Side-chain substitutions in a nanobody against a bacterial addiction module antitoxin

The nanobody covers a mostly helical surface of its target, a bacterial addiction module antitoxin, together with an adjoining strand and loop. The patch mixes hydrophobic side chains with charged and polar groups. All structures and effects described here come from computational prediction, and real binding may differ.

Target sequence: MANYKLVFRQSVAKDFRPIPNKDVTRILQRIEELQENPRPVGSEKLSGQERYRVRQGVYRIIYEVADELLIVTVVKVGHRKQVYKRS

Starting nanobody: QVQLVESGGGLVQAGGSLRLSCAASGFTFSDYSMGWYRQAPGKQRELVAAIILDQREMYGDSVKGRFTISRGNAKNTVYLQMNSLSVEDTAVYYCARAYPGRFNVDSASNMDYWGQGTQVTVSS

The two are predicted to dock like this:
Amino acid sequence: MANYKLVFRQSVAKDFRPIPNKDVTRILQRIEELQENPRPVGSEKLSGQERYRVRQGVYRIIYEVADELLIVTVVKVGHRKQVYKRS
Amino acid sequence: QVQLVESGGGLVQAGGSLRLSCAASGFTFSDYSMGWYRQAPGKQRELVAAIILDQREMYGDSVKGRFTISRGNAKNTVYLQMNSLSVEDTAVYYCARAYPGRFNVDSASNMDYWGQGTQVTVSS
């Protein structure tokens, strides 16, 4: 059954580059879960727009939700101290 | 009907290079993660390389630095460039497609379609 479709902004590939493979795998598994529930327990709305954050270890995943289109767009991934620099 | 057709296998001397191609049809290619697995006689099928959508390449430890995966979305094709081949690289190489929304490409259980395989044989 189709839940939300995942889309990644082009810049996210660069975000993954310094992250070790094991952490990338865990981050991607966390992202997979957003397809069934884009606002899980522990998600945080970051602004008046439909932009959200979830955690995976020391990493943060920033994403947007378009409920009308059933799309989750991953905007940024990074270490919690640096993930907001490119907003 | 989903199809994955590998090509480019064959016999090559140790130290040489081969380029494998996997032609995909029957689905929206750019929406799927793709991978290359291999199986040598008497061994389990193992991940060689995968490309997670257009976001990240991942490689098995034994091929890192020697093999490169890429995709041409306009041609619906996944490639595996294999350099510095050794006899330990001898295997049948399989192209595989991940289930929609599955990104853990380490696991063969997340792959829903497989090609027929292409034989790569490295002679000393």

Residues are numbered sequentially along each chain, without an antibody numbering scheme. At the start, the nanobody's CDR2 loop meets target residues from Phe8 to Leu28, while CDR3 reaches target Leu6, Leu28, Glu32 and Gln35. Each mutant is compared with the parent sequence, meaning the best design up to that point, and its substitutions are carried forward only if it improves on that design.

1. D31N is predicted to weaken binding. Asp31, in CDR1, has no steady contact with the target in the starting complex, yet its neutral counterpart asparagine leaves the nanobody without a reliable placement. The negative charge may matter, but the contacts do not explain the result.

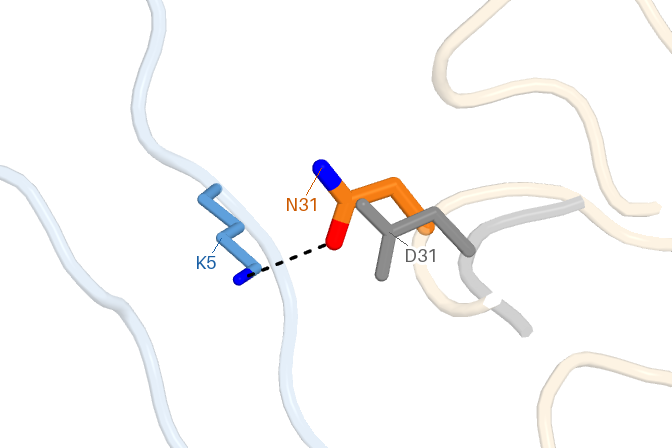
D31N is shown near target Lys5, with the old side chain in gray, the new one in orange and the target in blue. Only one of the repeated predictions is pictured each time, with dashes for its possible hydrogen bonds; only those that persist from model to model count as bonds in the text.

2. Q55G is expected to give a weaker binder. Gln55, in CDR2, rests against target Phe8 and hydrogen-bonds to the backbone of target Ala13. Glycine has no side chain to do either and may also loosen the loop, which could explain why the modelled complex becomes uncertain.

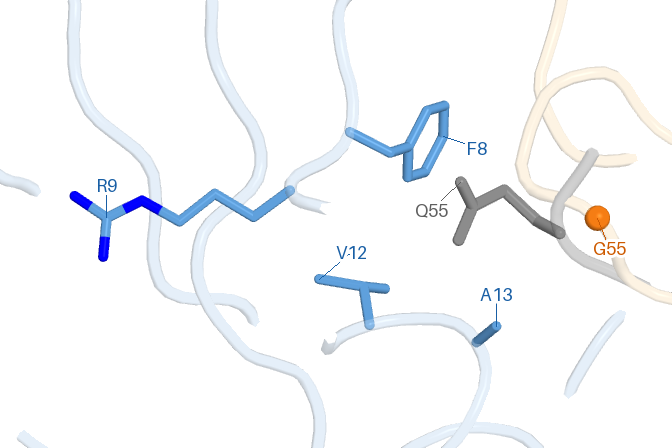
Q55G is overlaid on the parent pose beside target Phe8, Arg9, Val12 and Ala13.

3. The N104V mutant is predicted to bind much more tightly. Asn104, in CDR3, offers only a backbone hydrogen bond to target Glu32. Valine keeps that bond and nestles against Thr25, Leu28, Gln29 and Glu32 on the target helix, while binder Met58 gains contact with target Val24. A compact, nonpolar side chain probably fits between these helical turns better than an amide. This mutant becomes the parent sequence.

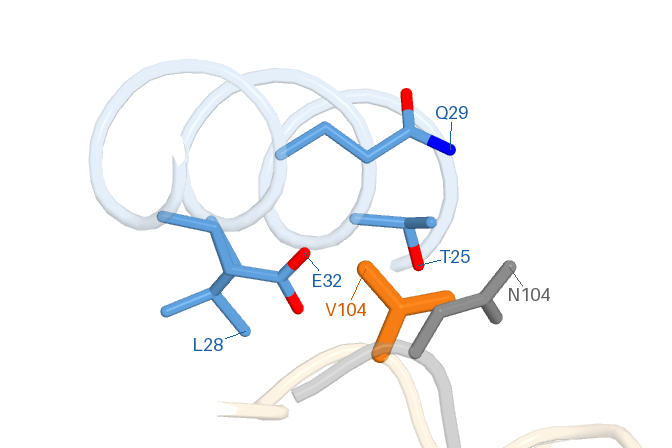
N104V is shown with target Thr25, Leu28, Gln29 and Glu32.

4. G101R underperforms in silico. The backbone of Gly101, in CDR3, hydrogen-bonds to target Gln35, and arginine preserves this bond while laying its side chain against the same residue. However, a salt bridge that the current parent forms between binder Asp31 and target Lys5 disappears, a loss that may outweigh the added contact.

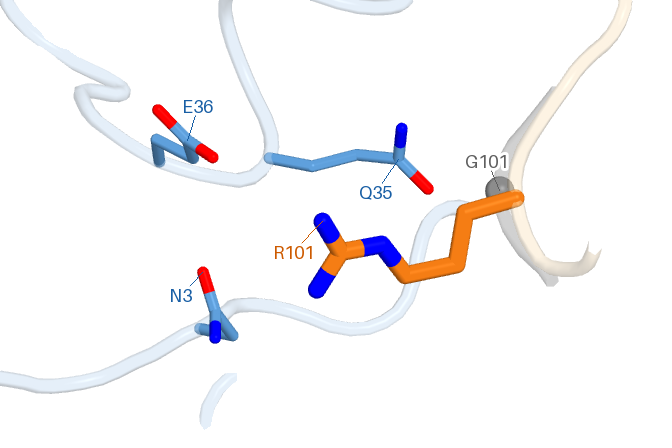
G101R appears alongside target Asn3, Gln35 and Glu36.

5. L53Y+V104L is predicted to be very harmful. In the parent, binder Leu53 touches target Phe8 and binder Val104 fits against the helix around target Leu28. With both enlarged, no dependable binding arrangement emerges. Crowding is plausible at either site, but the two effects cannot be separated.

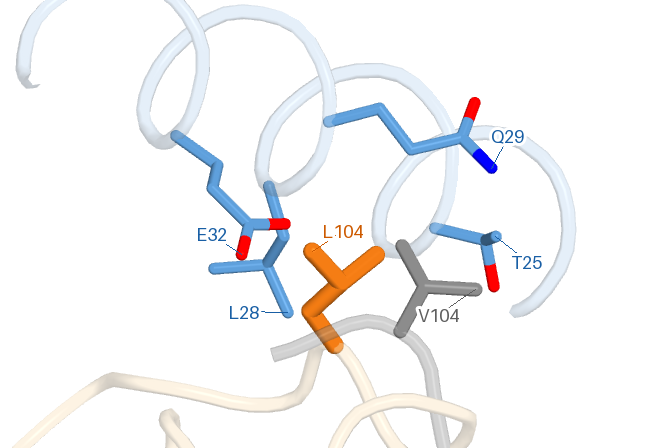
The V104L substitution is drawn among target Thr25, Leu28, Gln29 and Glu32.

6. R56N is predicted to weaken binding greatly. Arg56, in CDR2, hydrogen-bonds to target Asn21 and to the backbone of target Phe16 and Ile19, and it also lies against target Val24. The mutant cannot be placed with confidence. Asparagine can donate hydrogen bonds but is probably too short to reach these partners.

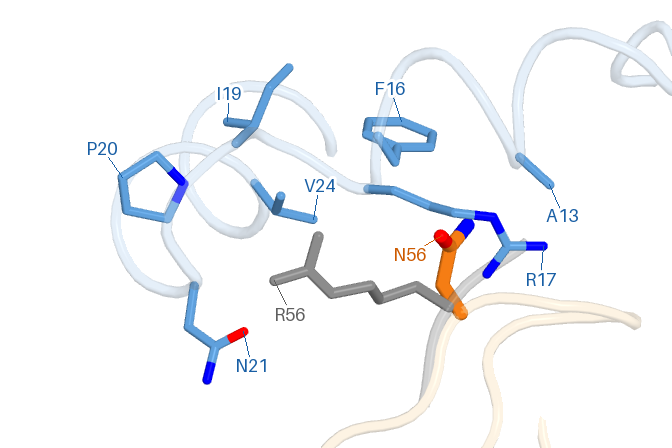
R56N is overlaid on the parent pose near target Phe16, Ile19, Asn21 and Val24.

7. The G101N mutant is expected to be a weaker binder. Like arginine, asparagine retains the backbone hydrogen bond to target Gln35 and adds side-chain contact with it. The contacts do not account for the decline, although both results would fit a loop whose shape favors glycine.

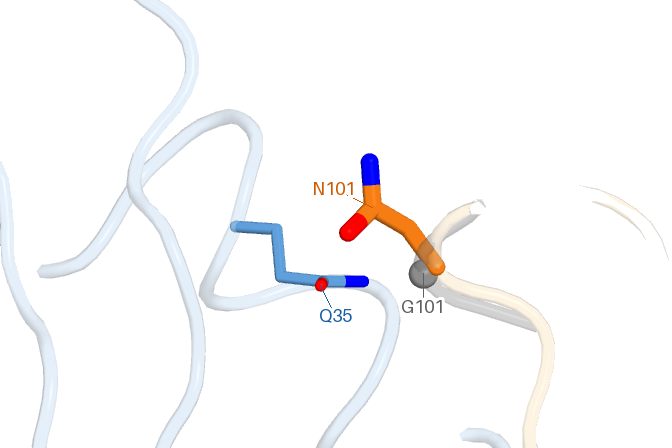
G101N is shown next to target Gln35.

8. F103K+V104Y underperforms severely in silico. Phe103, in CDR3, sits against target Leu6, Phe8, Leu28 and Glu32, with binder Val104 covering the neighboring helix surface. The mutant has no well-defined position on the target. Lysine brings charge to a largely hydrophobic patch and tyrosine is much bulkier than valine, so either could be responsible.

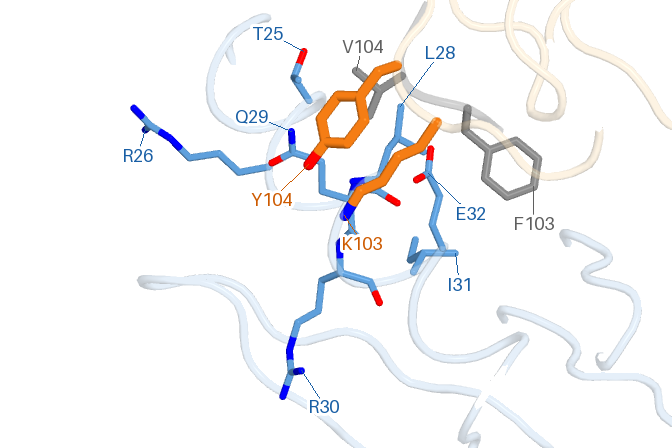
F103K+V104Y is superimposed on the parent pose beside target Thr25, Leu28, Gln29 and Glu32.

9. The L53R+G101E mutant is predicted to bind far more weakly. Charges replace both the leucine that meets target Phe8 and the glycine that bonds to target Gln35. The resulting complex is too uncertain to assign new contacts, and this pair alone does not reveal which substitution is at fault.

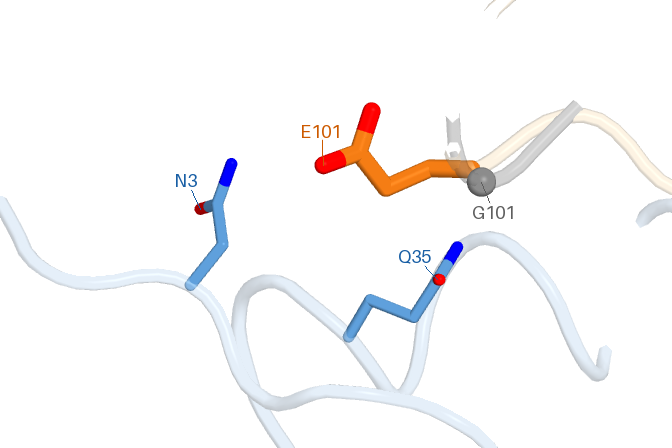
The G101E substitution is overlaid on the parent pose near target Asn3 and Gln35.

10. L53R on its own is predicted to be very harmful. Again the nanobody has no reliable placement, so this substitution suffices for a large loss without G101E. The ring of target Phe8 probably suits the nonpolar leucine better than a long, charged side chain that prefers water.

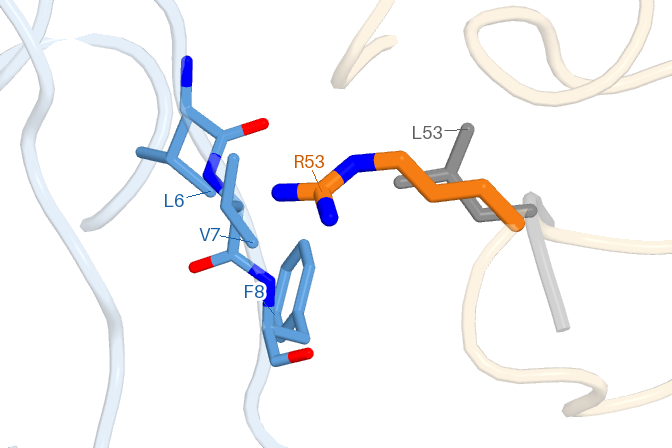
L53R is laid onto the parent pose beside target Leu6, Val7 and Phe8.

11. D54I+R56Y is expected to give a weaker binder. Binder Asp54 only grazes target Ala13, and isoleucine makes no lasting contact. Binder Tyr56 leans on target Phe16 and Val24 but lacks the arginine's hydrogen bonds, while binder Gln55 loses its hold on target Phe8 and Ala13. The pair appears to disturb CDR2, though neither substitution is isolated.

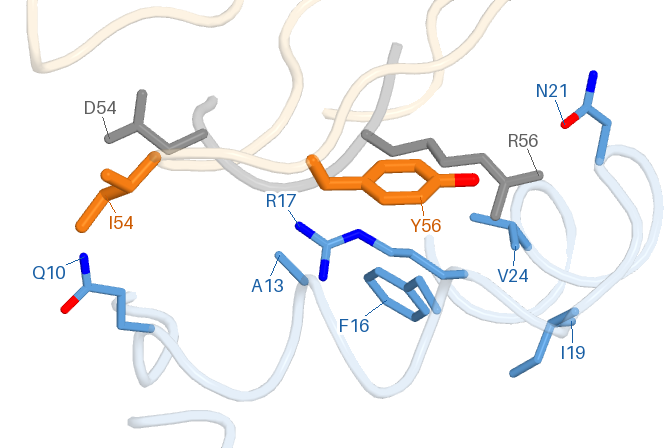
D54I+R56Y is shown with target Ala13, Phe16, Ile19, Asn21 and Val24.

12. F103W is predicted to weaken binding sharply. Phenylalanine spans Leu6 and Phe8 on the target strand and Leu28 and Glu32 on the target helix, whereas tryptophan yields no trustworthy complex. Aromatic character alone seems insufficient, and the larger double ring may not fit this space.

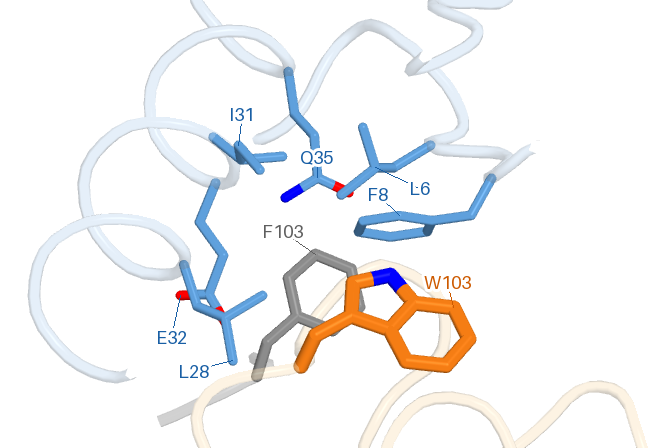
F103W is drawn among target Leu6, Phe8, Leu28, Ile31, Glu32 and Gln35.

13. The R56N+F103K mutant is expected to be a much weaker binder. It gives up the arginine that bonds to target Phe16, Ile19 and Asn21 and the ring that covers target Leu6 and Leu28, and its placement is unresolved. Because R56N alone already causes a large predicted loss, the cost of the lysine remains unknown.

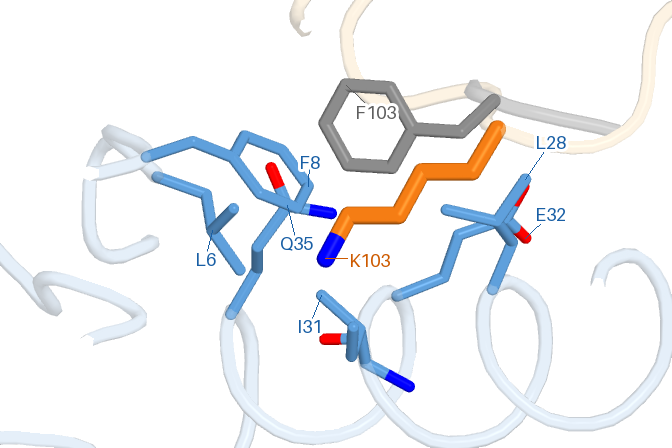
The F103K substitution is overlaid on the parent pose near target Leu6, Phe8, Leu28 and Glu32.

14. D54E+Q55I is predicted to strengthen binding greatly. Binder Glu54, like the aspartate before it, merely brushes target Ala13. Binder Ile55 contacts target Phe8, Ala13 and Phe16, as glutamine does in the parent, but gives up the hydrogen bond to the Ala13 backbone. A nonpolar side chain may suit this hydrophobic cluster better, although the gain can be credited only to the pair. Both substitutions join N104V in the new parent sequence.

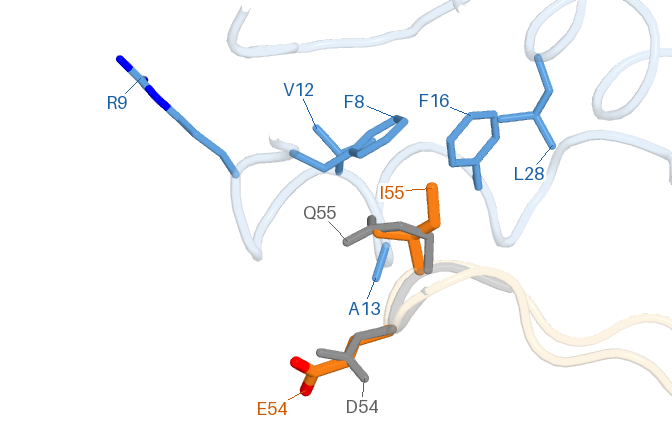
D54E+Q55I appears with target Phe8, Val12, Ala13, Phe16 and Leu28.

15. R56F underperforms by a wide margin in silico. Phenylalanine contacts target Ala13, Phe16 and Leu28 but cannot form the arginine's hydrogen bonds. Elsewhere, the backbone of binder Tyr59 gains a bond to target Asn21, and binder Asp106 gains one to target Thr25. These apparently fail to compensate, and binder Ile55 and Val104 also lose contact with target Phe16 and Thr25, respectively.

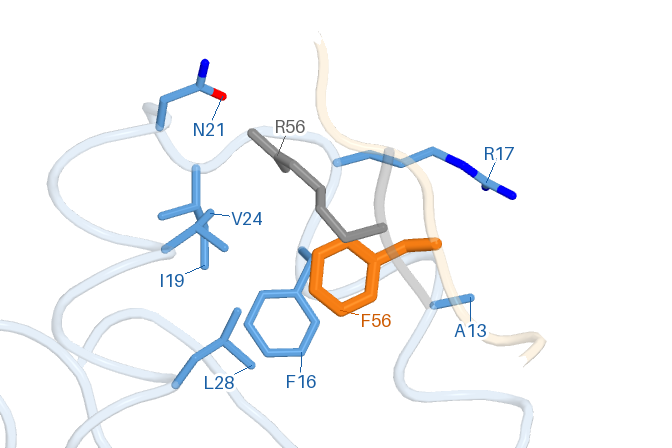
R56F is shown among target Ala13, Phe16, Ile19, Asn21, Val24 and Leu28.

16. The R56D mutant is predicted to bind much more weakly. Arginine's bonds to target Phe16, Ile19 and Asn21 give way to a complex with no clear geometry. Aspartate is short, negatively charged and normally unable to donate hydrogen bonds, which probably makes it a poor partner for backbone carbonyl oxygens.

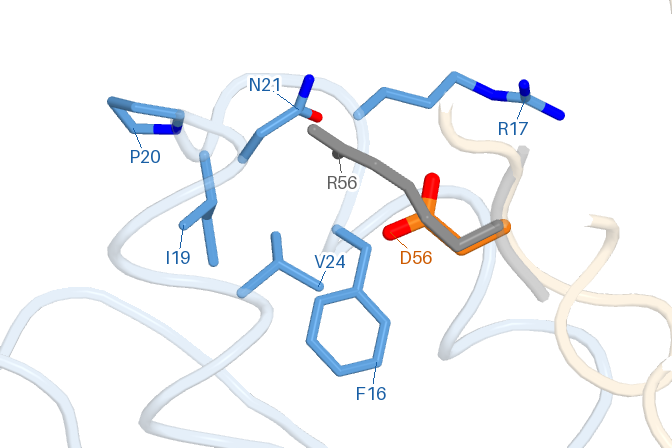
R56D is superimposed on the parent pose beside target Phe16, Ile19, Asn21 and Val24.

17. I55V+R56F is predicted to be harmful. The smaller binder Val55 reaches target Phe8 and Ala13 but not Phe16, and binder Phe56 again trades hydrogen bonds for contact with target Ala13, Phe16 and Leu28. Target Asn21 gains bonds to binder Asp61, Lys64 and the Tyr59 backbone, while binder Val104 parts from target Thr25. The decline is milder than with R56F alone, perhaps because valine leaves more room for the ring.

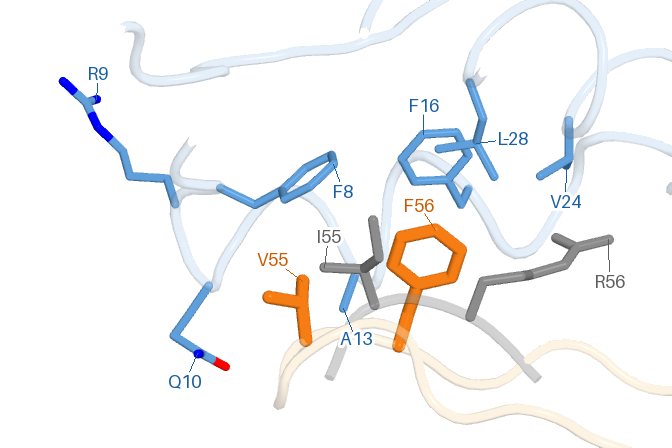
I55V+R56F is drawn with target Phe8, Ala13, Phe16, Val24 and Leu28.

18. I52L+E54D is expected to give a far weaker binder. Leucine at CDR2 position 52 meets target Leu28 as isoleucine does, and binder position 54 still only skims target Ala13. The contacts therefore leave the loss unexplained. Altered branching at 52 or the shorter acid at 54 could affect the shape of the loop.

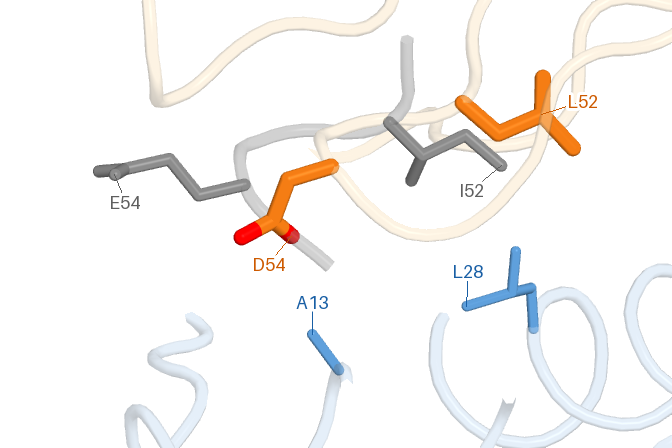
I52L+E54D is shown near target Ala13 and Leu28.

19. D31I+V104S is predicted to weaken binding severely. Binder Ile31 loses the salt bridge to target Lys5 and finds no steady replacement. Binder Ser104 keeps the backbone bond to target Glu32 and adds a side-chain bond to it, but forfeits valine's contact with target Thr25, Leu28 and Gln29. Binder Phe103 also stops resting against Glu32. Both substitutions plausibly contribute, in unknown shares.

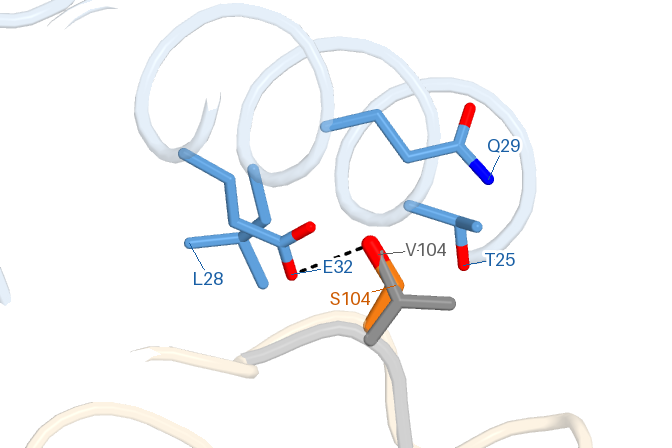
The V104S substitution appears beside target Thr25, Leu28, Gln29 and Glu32.

The best design overall is mutant 14, which carries D54E+Q55I+V104 in place of the starting residues, the valine coming from N104V. It is predicted to bind far more tightly than the starting nanobody, and its interface is modelled with confidence.

Final nanobody: QVQLVESGGGLVQAGGSLRLSCAASGFTFSDYSMGWYRQAPGKQRELVAAIILEIREMYGDSVKGRFTISRGNAKNTVYLQMNSLSVEDTAVYYCARAYPGRFVVDSASNMDYWGQGTQVTVSS

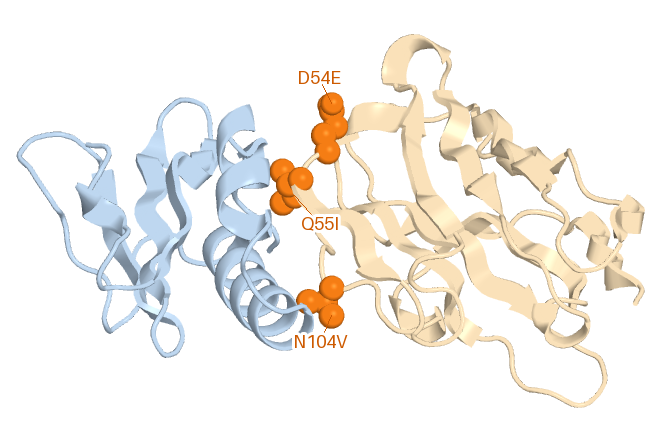
The whole final complex shows the target in pale blue and the nanobody in pale orange, with side chains that differ from the start as orange spheres.

The predictions favor a binder that covers the target's hydrophobic patch with closely fitting nonpolar side chains. In CDR3, this means Phe103 between target Leu6, Phe8 and Leu28, and a compact Val104 against the helix. In CDR2, it means Leu53 on target Phe8, Ile52 on target Leu28, and Ile55 among target Phe8, Ala13 and Phe16. Glu54 belongs with these two isoleucines, since the evidence for all three comes from paired substitutions.

Around this core, the favored polar contacts are specific. Binder Arg56 supplies a long hydrogen-bond donor for the target backbone and Asn21, and Gly101 bonds to target Gln35 without needing a side chain. Binder Asp31 and Arg102 form salt bridges with target Lys5 and Glu32, respectively, although Arg102 is never varied. The predictions argue against short or aromatic residues at binder position 56, arginine at 53, tryptophan at 103, added side chains at 101, glycine at 55 and removal of the charge at 31.